# Design review: a nanobody against a helix-hairpin-helix protein

The target was a helix-hairpin-helix DNA-binding motif class 1 domain-containing protein from Gammaproteobacteria.

Target sequence: MAGTVKKRAKVKNTSSLETIEGVGPKRRQMLLKYMGGLQGLRNASVEEIAKVPGISQGLAEKIFWSLKH

Starting nanobody, numbered sequentially along its chain: EVQLVESGGGLVQPGGSLRLSCAASGRTSSINPMAWYRQAPGKGRELVAGITGSGFLHYADSVKGRFTISRDNAKNTLYLQMNSLRPEDTAVYYCAAYVYRRAGGRPFVYGPVDYWGQGTLVTVSS

Modelled complex:
Amino acid sequence: MAGTVKKRAKVKNTSSLETIEGVGPKRRQMLLKYMGGLQGLRNASVEEIAKVPGISQGLAEKIFWSLKH
Amino acid sequence: EVQLVESGGGLVQPGGSLRLSCAASGRTSSINPMAWYRQAPGKGRELVAGITGSGFLHYADSVKGRFTISRDNAKNTLYLQMNSLRPEDTAVYYCAAYVYRRAGGRPFVYGPVDYWGQGTLVTVSS
Repeated sequence: MAGTVKKRAKVKNTSSLETIEGVGPKRRQMLLKYMGGLQGLRNASVEEIAKVPGISQGLAEKIFWSLKH
Repeated sequence: EVQLVESGGGLVQPGGSLRLSCAASGRTSSINPMAWYRQAPGKGRELVAGITGSGFLHYADSVKGRFTISRDNAKNTLYLQMNSLRPEDTAVYYCAAYVYRRAGGRPFVYGPVDYWGQGTLVTVSS
């Protein structure tokens, strides 16, 4: 069973999705599921993020920019 | 191919204001999000402000309420109005652009920053 948790190789790009206002464990799980992991999410457009169930347009914009840190 | 040229940097007193401009030229129709980054001496490059094609504005916490990003699509120019400047705002400021494209089966994917400008120095003297 392969885990989805990122560790050593992604230090500079380690995501802290739950530090984003409005993103709790449920939304984090959905985001990662729909985008195929953190790298897929980092490469997603705002429009693709907004298609994830429970993610509003405004929240998708916040997620997009938060991952550009 | 896209070229980004920043201007408007300089020396300013604390509390002062500057307006940065970033002129985009070349094949600019594929550019969607644009942003300002900055790099202070001895530090990494950090996102300051961003604007998406929808007009959504994003700011780093350290500049909220003091900086305003805007975009003139007719002139292909990105602006950063910087007010209430502080010594910690001293940095080289870079214009950044992301290209709208497809990857795999997804209709559009924004990659990493596709284009960087050469940078413009802002010095806020104490």

Every verdict on binding came from a prediction, with structures and outcomes alike computed rather than measured.

## 1. S54R/Y98I

The first candidate combined S54R in CDR2 with Y98I in CDR3 and ranked worse than the starting design. It added a long positive side chain and removed an aromatic ring, but neither design could be placed reliably on the target, so no contact explained the loss.

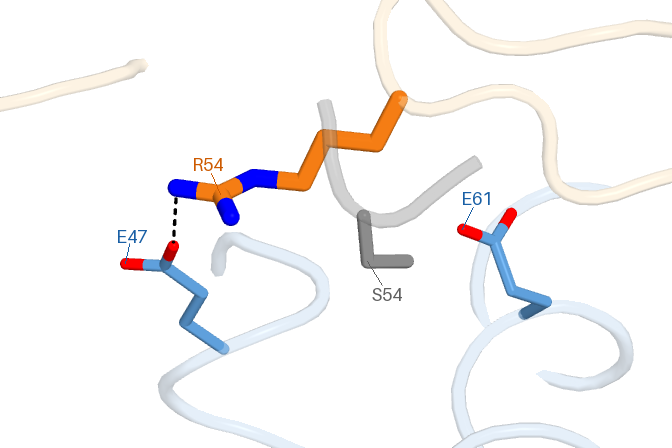
S54R with target Glu47 and Glu61, showing the old side chain in gray, the new one in orange and target residues in blue. In every panel, a dashed line is a polar contact in that particular model; a bond that most other predictions lack is treated as absent in the text.

## 2. G50E/R106S

Predicted affinity was lower with G50E in CDR2 and R106S in CDR3. Both swaps made the binder more negative, though the binding mode remained too uncertain to blame charge.

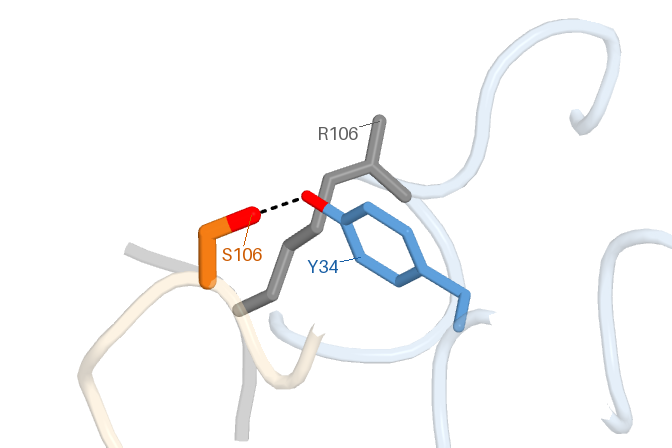
R106S with target Tyr34, the old binder laid onto the new pose.

## 3. H58I/V109Y

Pairing H58I in CDR2 with V109Y in CDR3 was expected to hurt. One loop traded a ring for a branched side chain and the other did the reverse, without producing a dependable pose.

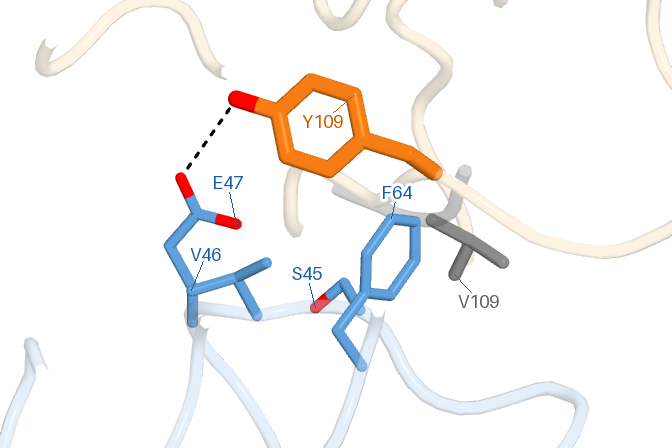
V109Y with target Ser45, Val46, Glu47 and Phe64, the old binder laid onto the new pose.

## 4. F108Y

F108Y left predicted affinity essentially unchanged. The swap added only a hydroxyl to a CDR3 ring, and the binder's placement stayed unresolved.

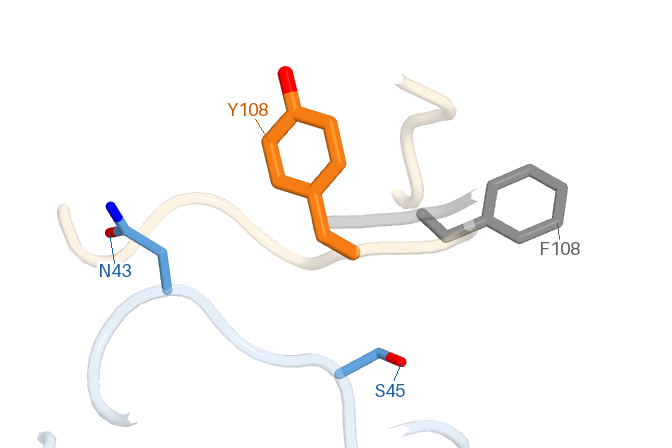
F108Y with target Asn43 and Ser45.

## 5. P33L/G50R

With P33L in CDR1 and G50R in CDR2, predicted affinity decreased. Replacing proline and glycine can alter backbone shape, but there was no trustworthy complex in which to check that explanation.

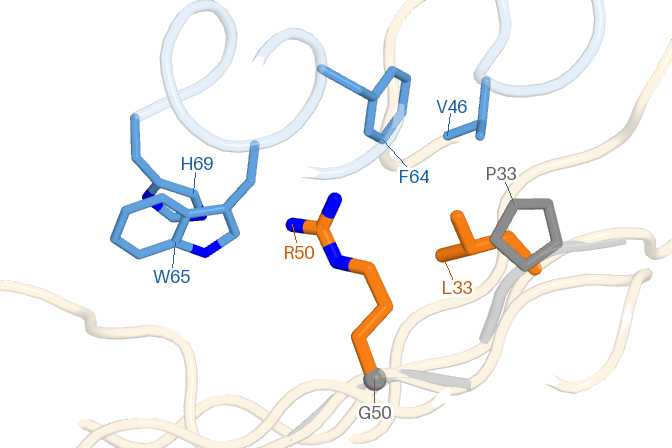
P33L/G50R with target Val46, Phe64, Trp65 and His69, the old binder laid onto the new pose.

## 6. I51L/F56I

The CDR2 candidate I51L/F56I ranked worse. Both positions stayed hydrophobic, although one lost its ring, and again no reliable contacts were available to interpret.

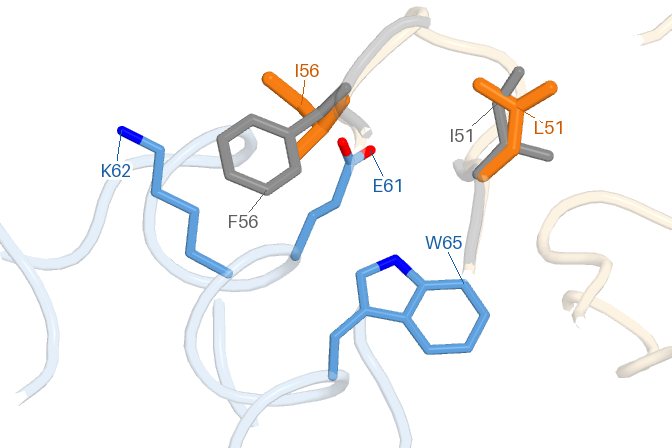
I51L/F56I with target Glu61, Lys62 and Trp65, the old binder laid onto the new pose.

## 7. R101D/V109G

R101D/V109G, both in CDR3, lowered predicted affinity. Reversing a charge and loosening the backbone did not settle the pose, and the starting design remained the current lead.

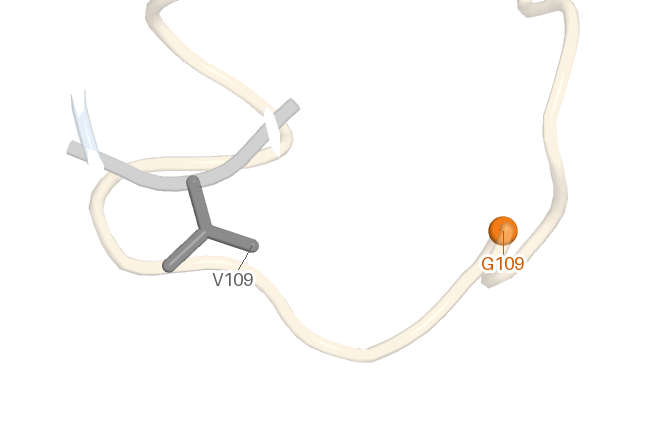
V109G, the old binder laid onto the new pose, with no target residue near enough to draw.

## 8. G111V

G111V in CDR3 increased predicted affinity, and this candidate became the current lead. The binder now had a credible pose, although its Val111 made no consistent contact with the target. Valine allows fewer backbone conformations than glycine, so the benefit may have come from restraining the loop.

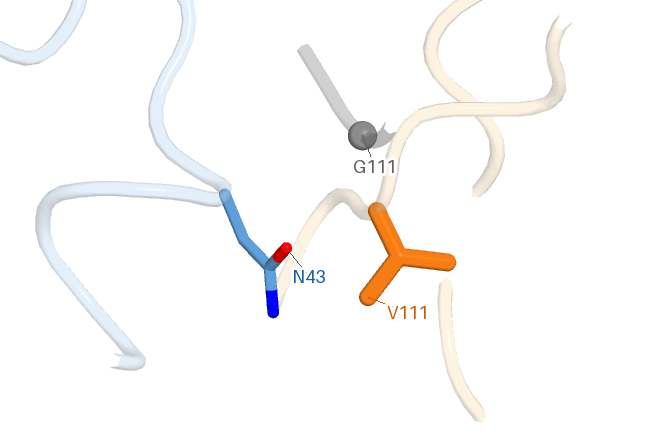
G111V with target Asn43, the old binder laid onto the new pose.

## 9. G50M/S54K

G50M/S54K in CDR2 ranked far worse than the current lead. Binder Gly50 had grazed target Trp65, and binder Ser54 had hydrogen-bonded to target Glu61; after the swaps, the pose became uncertain.

Lysine might seem a natural partner for glutamate, but it may have been too long for a site that serine already reached. Alternatively, methionine may have crowded the tryptophan. The pair could not separate these possibilities.

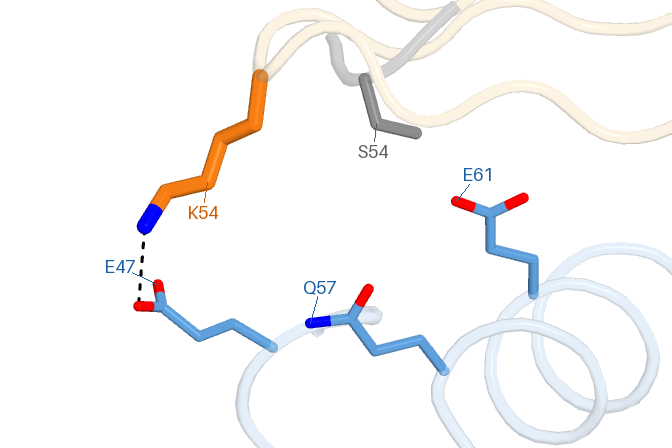
S54K with target Glu47, Gln57 and Glu61.

## 10. Y98W/P107L

Predicted affinity was higher with Y98W/P107L in CDR3, and both swaps joined G111V in the current lead. Neither old residue had engaged the target consistently. Binder Trp98 now rested against target Trp65 and Lys68, plausibly because its larger ring reached farther. Binder Leu107 made a backbone-to-backbone hydrogen bond with target Ser45, plus backbone-mediated bonds to Ser45 and Glu48. Unlike proline, leucine has a backbone NH to donate, which may have enabled this pairing.

The pose also shifted. Binder Tyr100 left target Ala44 to pack against and hydrogen-bond with Glu47, binder Arg106 bonded to the backbone of target Tyr34, and binder Pro112 came away from target Asn43. Neither swap could be credited alone.

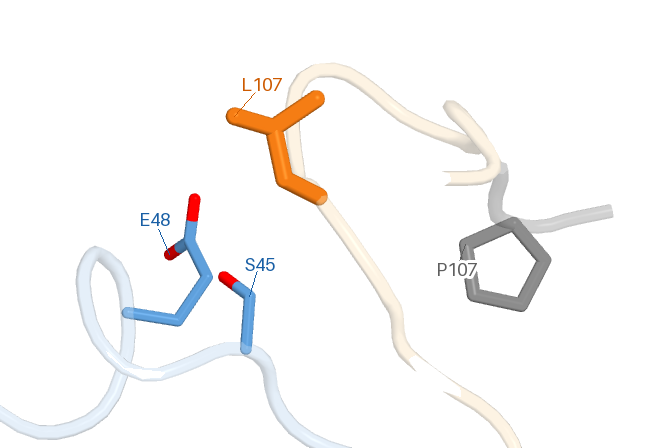
P107L with target Ser45 and Glu48, the old binder laid onto the new pose.

## 11. Y110N

The single CDR3 swap Y110N was expected to hurt. Binder Tyr110 had lain against target Asn43, whereas the asparagine replacing it made a backbone hydrogen bond with target Lys68. That bond apparently did not compensate for losing the ring's broad packing surface.

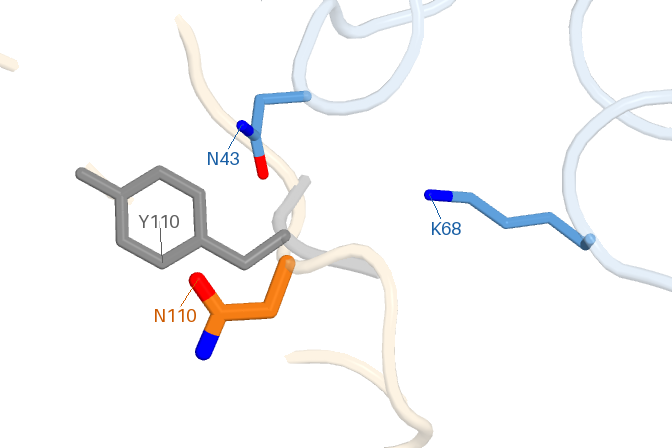
Y110N with target Asn43 and Lys68.

## 12. P33A/P112E

Combining P33A in CDR1 with P112E in CDR3 decreased predicted affinity. Binder Ala33 kept proline's packing against target Phe64 and Trp65, and binder position 112 had no lasting contact before or after.

Elsewhere, binder Arg106 gained a salt bridge to target Glu48, and binder Tyr110 and Val111 gained contacts with target Lys68. However, binder Tyr37, Arg106 and Leu107 lost hydrogen bonds to the target backbone at Lys68, Tyr34 and Ser45, respectively. Removing the prolines may have relaxed the geometry supporting those bonds.

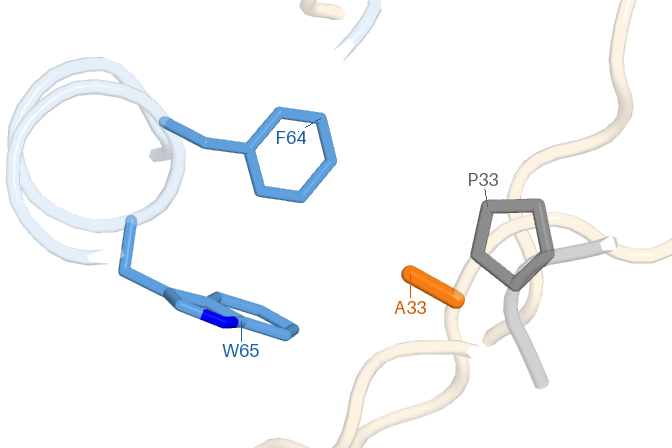
P33A with target Phe64 and Trp65.

## 13. S29F/F108L

S29F/F108L ranked far better, and both swaps were carried into the current lead. In CDR1, neither serine nor phenylalanine at position 29 held a target contact. In CDR3, Phe108 had packed against target Asn43, while Leu108 only brushed target Asn43, Ala44 and Ser45.

Next door, binder Leu107 gained packing against target Ser45 and Glu48, while binder Tyr100 lost its hydrogen bond and packing with target Glu47. The smaller residue at 108 may have let the loop seat more closely, but an indirect contribution from binder Phe29 could not be excluded.

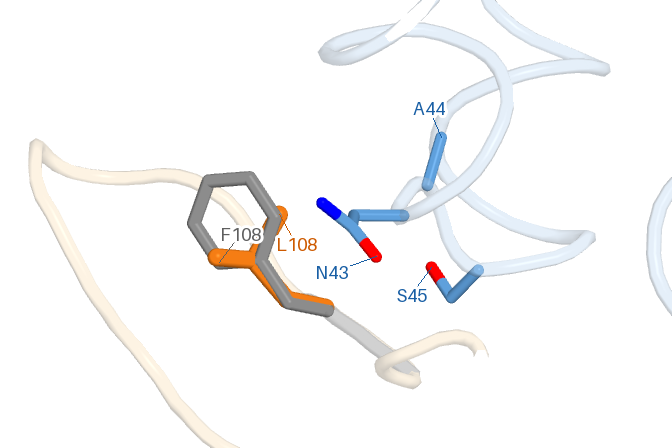
F108L with target Asn43, Ala44 and Ser45.

## 14. G50Y/F56L

Predicted affinity was far lower for G50Y/F56L in CDR2. Binder Phe56 had packed against target Glu61 and Trp65, with binder Gly50 at the edge of that tryptophan; the candidate no longer had a reliable pose. Crowding at 50, loss of the ring at 56, or both could have been responsible. Every candidate that enlarged Gly50 ranked worse, though each carried a second swap.

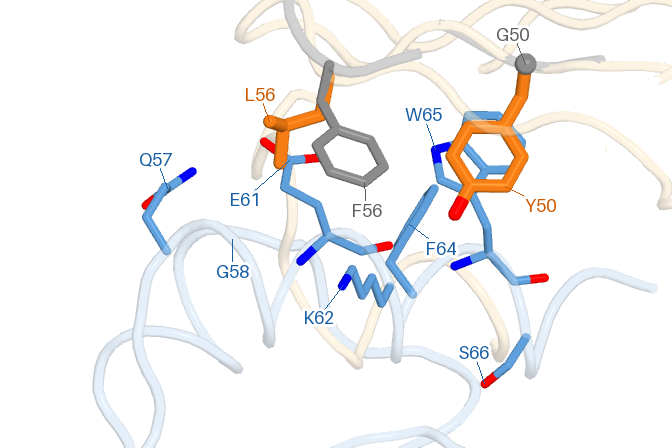
G50Y/F56L laid onto the earlier design's pose, with target Gln57, Gly58, Glu61, Lys62, Phe64, Trp65 and Ser66.

## 15. M34F

M34F in CDR1 sharply decreased predicted affinity. Old and new residues alike only skimmed target Trp65. Binder Thr52 lost its packing against target Phe64, while binder Tyr100 regained its hydrogen bond to target Glu47. Position 34 usually points into a nanobody's core, so a rigid ring there may have disturbed the neighbouring loops.

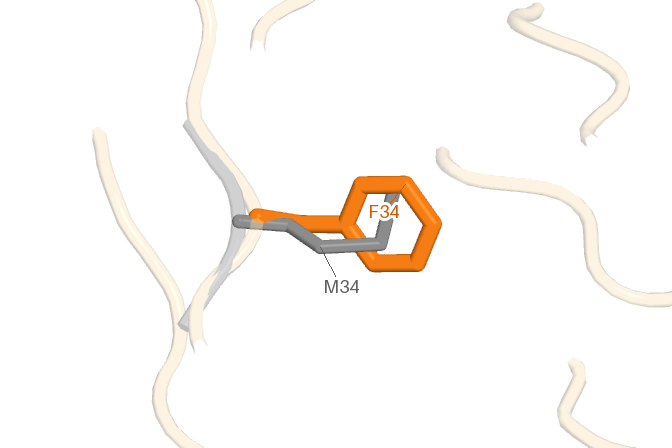
M34F, with no target residue near enough to draw.

## 16. M34K/I51Q

The candidate carrying M34K in CDR1 and I51Q in CDR2 ranked worse. Both positions kept their marginal contact with target Trp65, so the interface offered no explanation. Polar side chains may have been poorly tolerated at these normally buried sites.

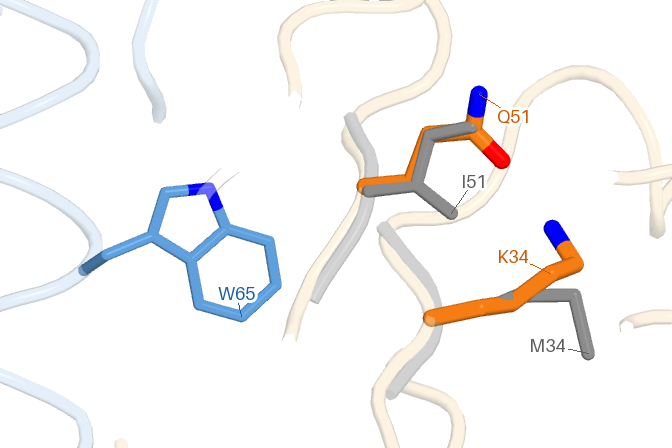
M34K/I51Q with target Trp65.

## 17. M34V

M34V gave lower predicted affinity than the current lead. Binder Val34 grazed target Trp65 as methionine had, and the bond from binder Tyr100 to target Glu47 returned. The contacts did not explain the loss, but taken together, the swaps at 34 suggested that flexible, nonpolar methionine best fitted the binder's interior.

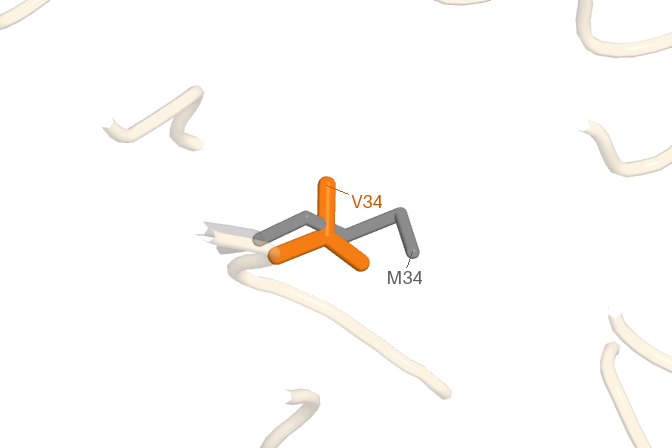
M34V, with no target residue near enough to draw.

## The final design and what the target wants

The best design carried S29F/Y98W/P107L/F108L/G111V, ranked far better than the start and had a confidently predicted interface.

Final sequence: EVQLVESGGGLVQPGGSLRLSCAASGRTFSINPMAWYRQAPGKGRELVAGITGSGFLHYADSVKGRFTISRDNAKNTLYLQMNSLRPEDTAVYYCAAWVYRRAGGRLLVYVPVDYWGQGTLVTVSS

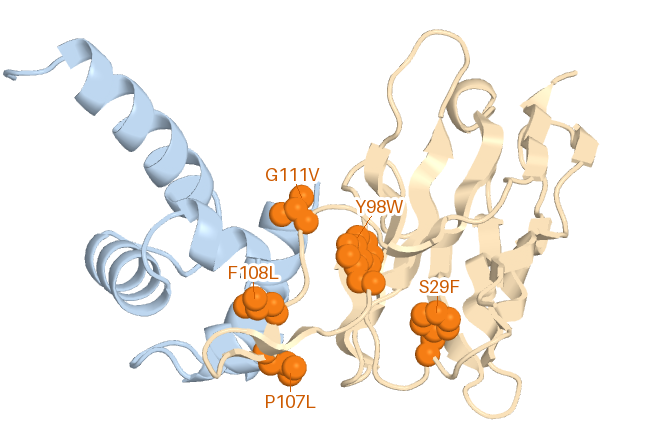
The whole final complex, with the target pale blue, the binder pale orange and side chains changed from the start as orange spheres.

The predictions favored surrounding target Trp65 with compact or aromatic side chains and nonpolar surface, supplied by binder Pro33, Ala35, Leu47, Thr52, Phe56, His58 and Trp98. Binder Pro33, Thr52 and Val109 also covered target Phe64. At target Glu61, the favored hydrogen-bond partners were short hydroxyl-bearing residues, binder Thr52 and Ser54.

They also favored a CDR3 that paired with the target's backbone, through binder Leu107 at target Ser45 and binder Val109 at target Asn43. Around that pairing, the best design had leucine at 108, the Tyr110 ring against target Asn43, Val111 against target Arg42 and Tyr100 against target Ser45. Binder Arg106 and framework Tyr37 added bonds to the target backbone at Tyr34 and Lys68, respectively.

The predictions argued against replacing binder Met34 or trading Tyr110 for asparagine. On the weaker evidence of paired swaps, they also discouraged enlarging binder Gly50, putting long positive residues at 54, or removing Pro33 or Phe56. An extra hydrogen bond or salt bridge was not enough to raise predicted affinity when existing packing or backbone pairing was lost.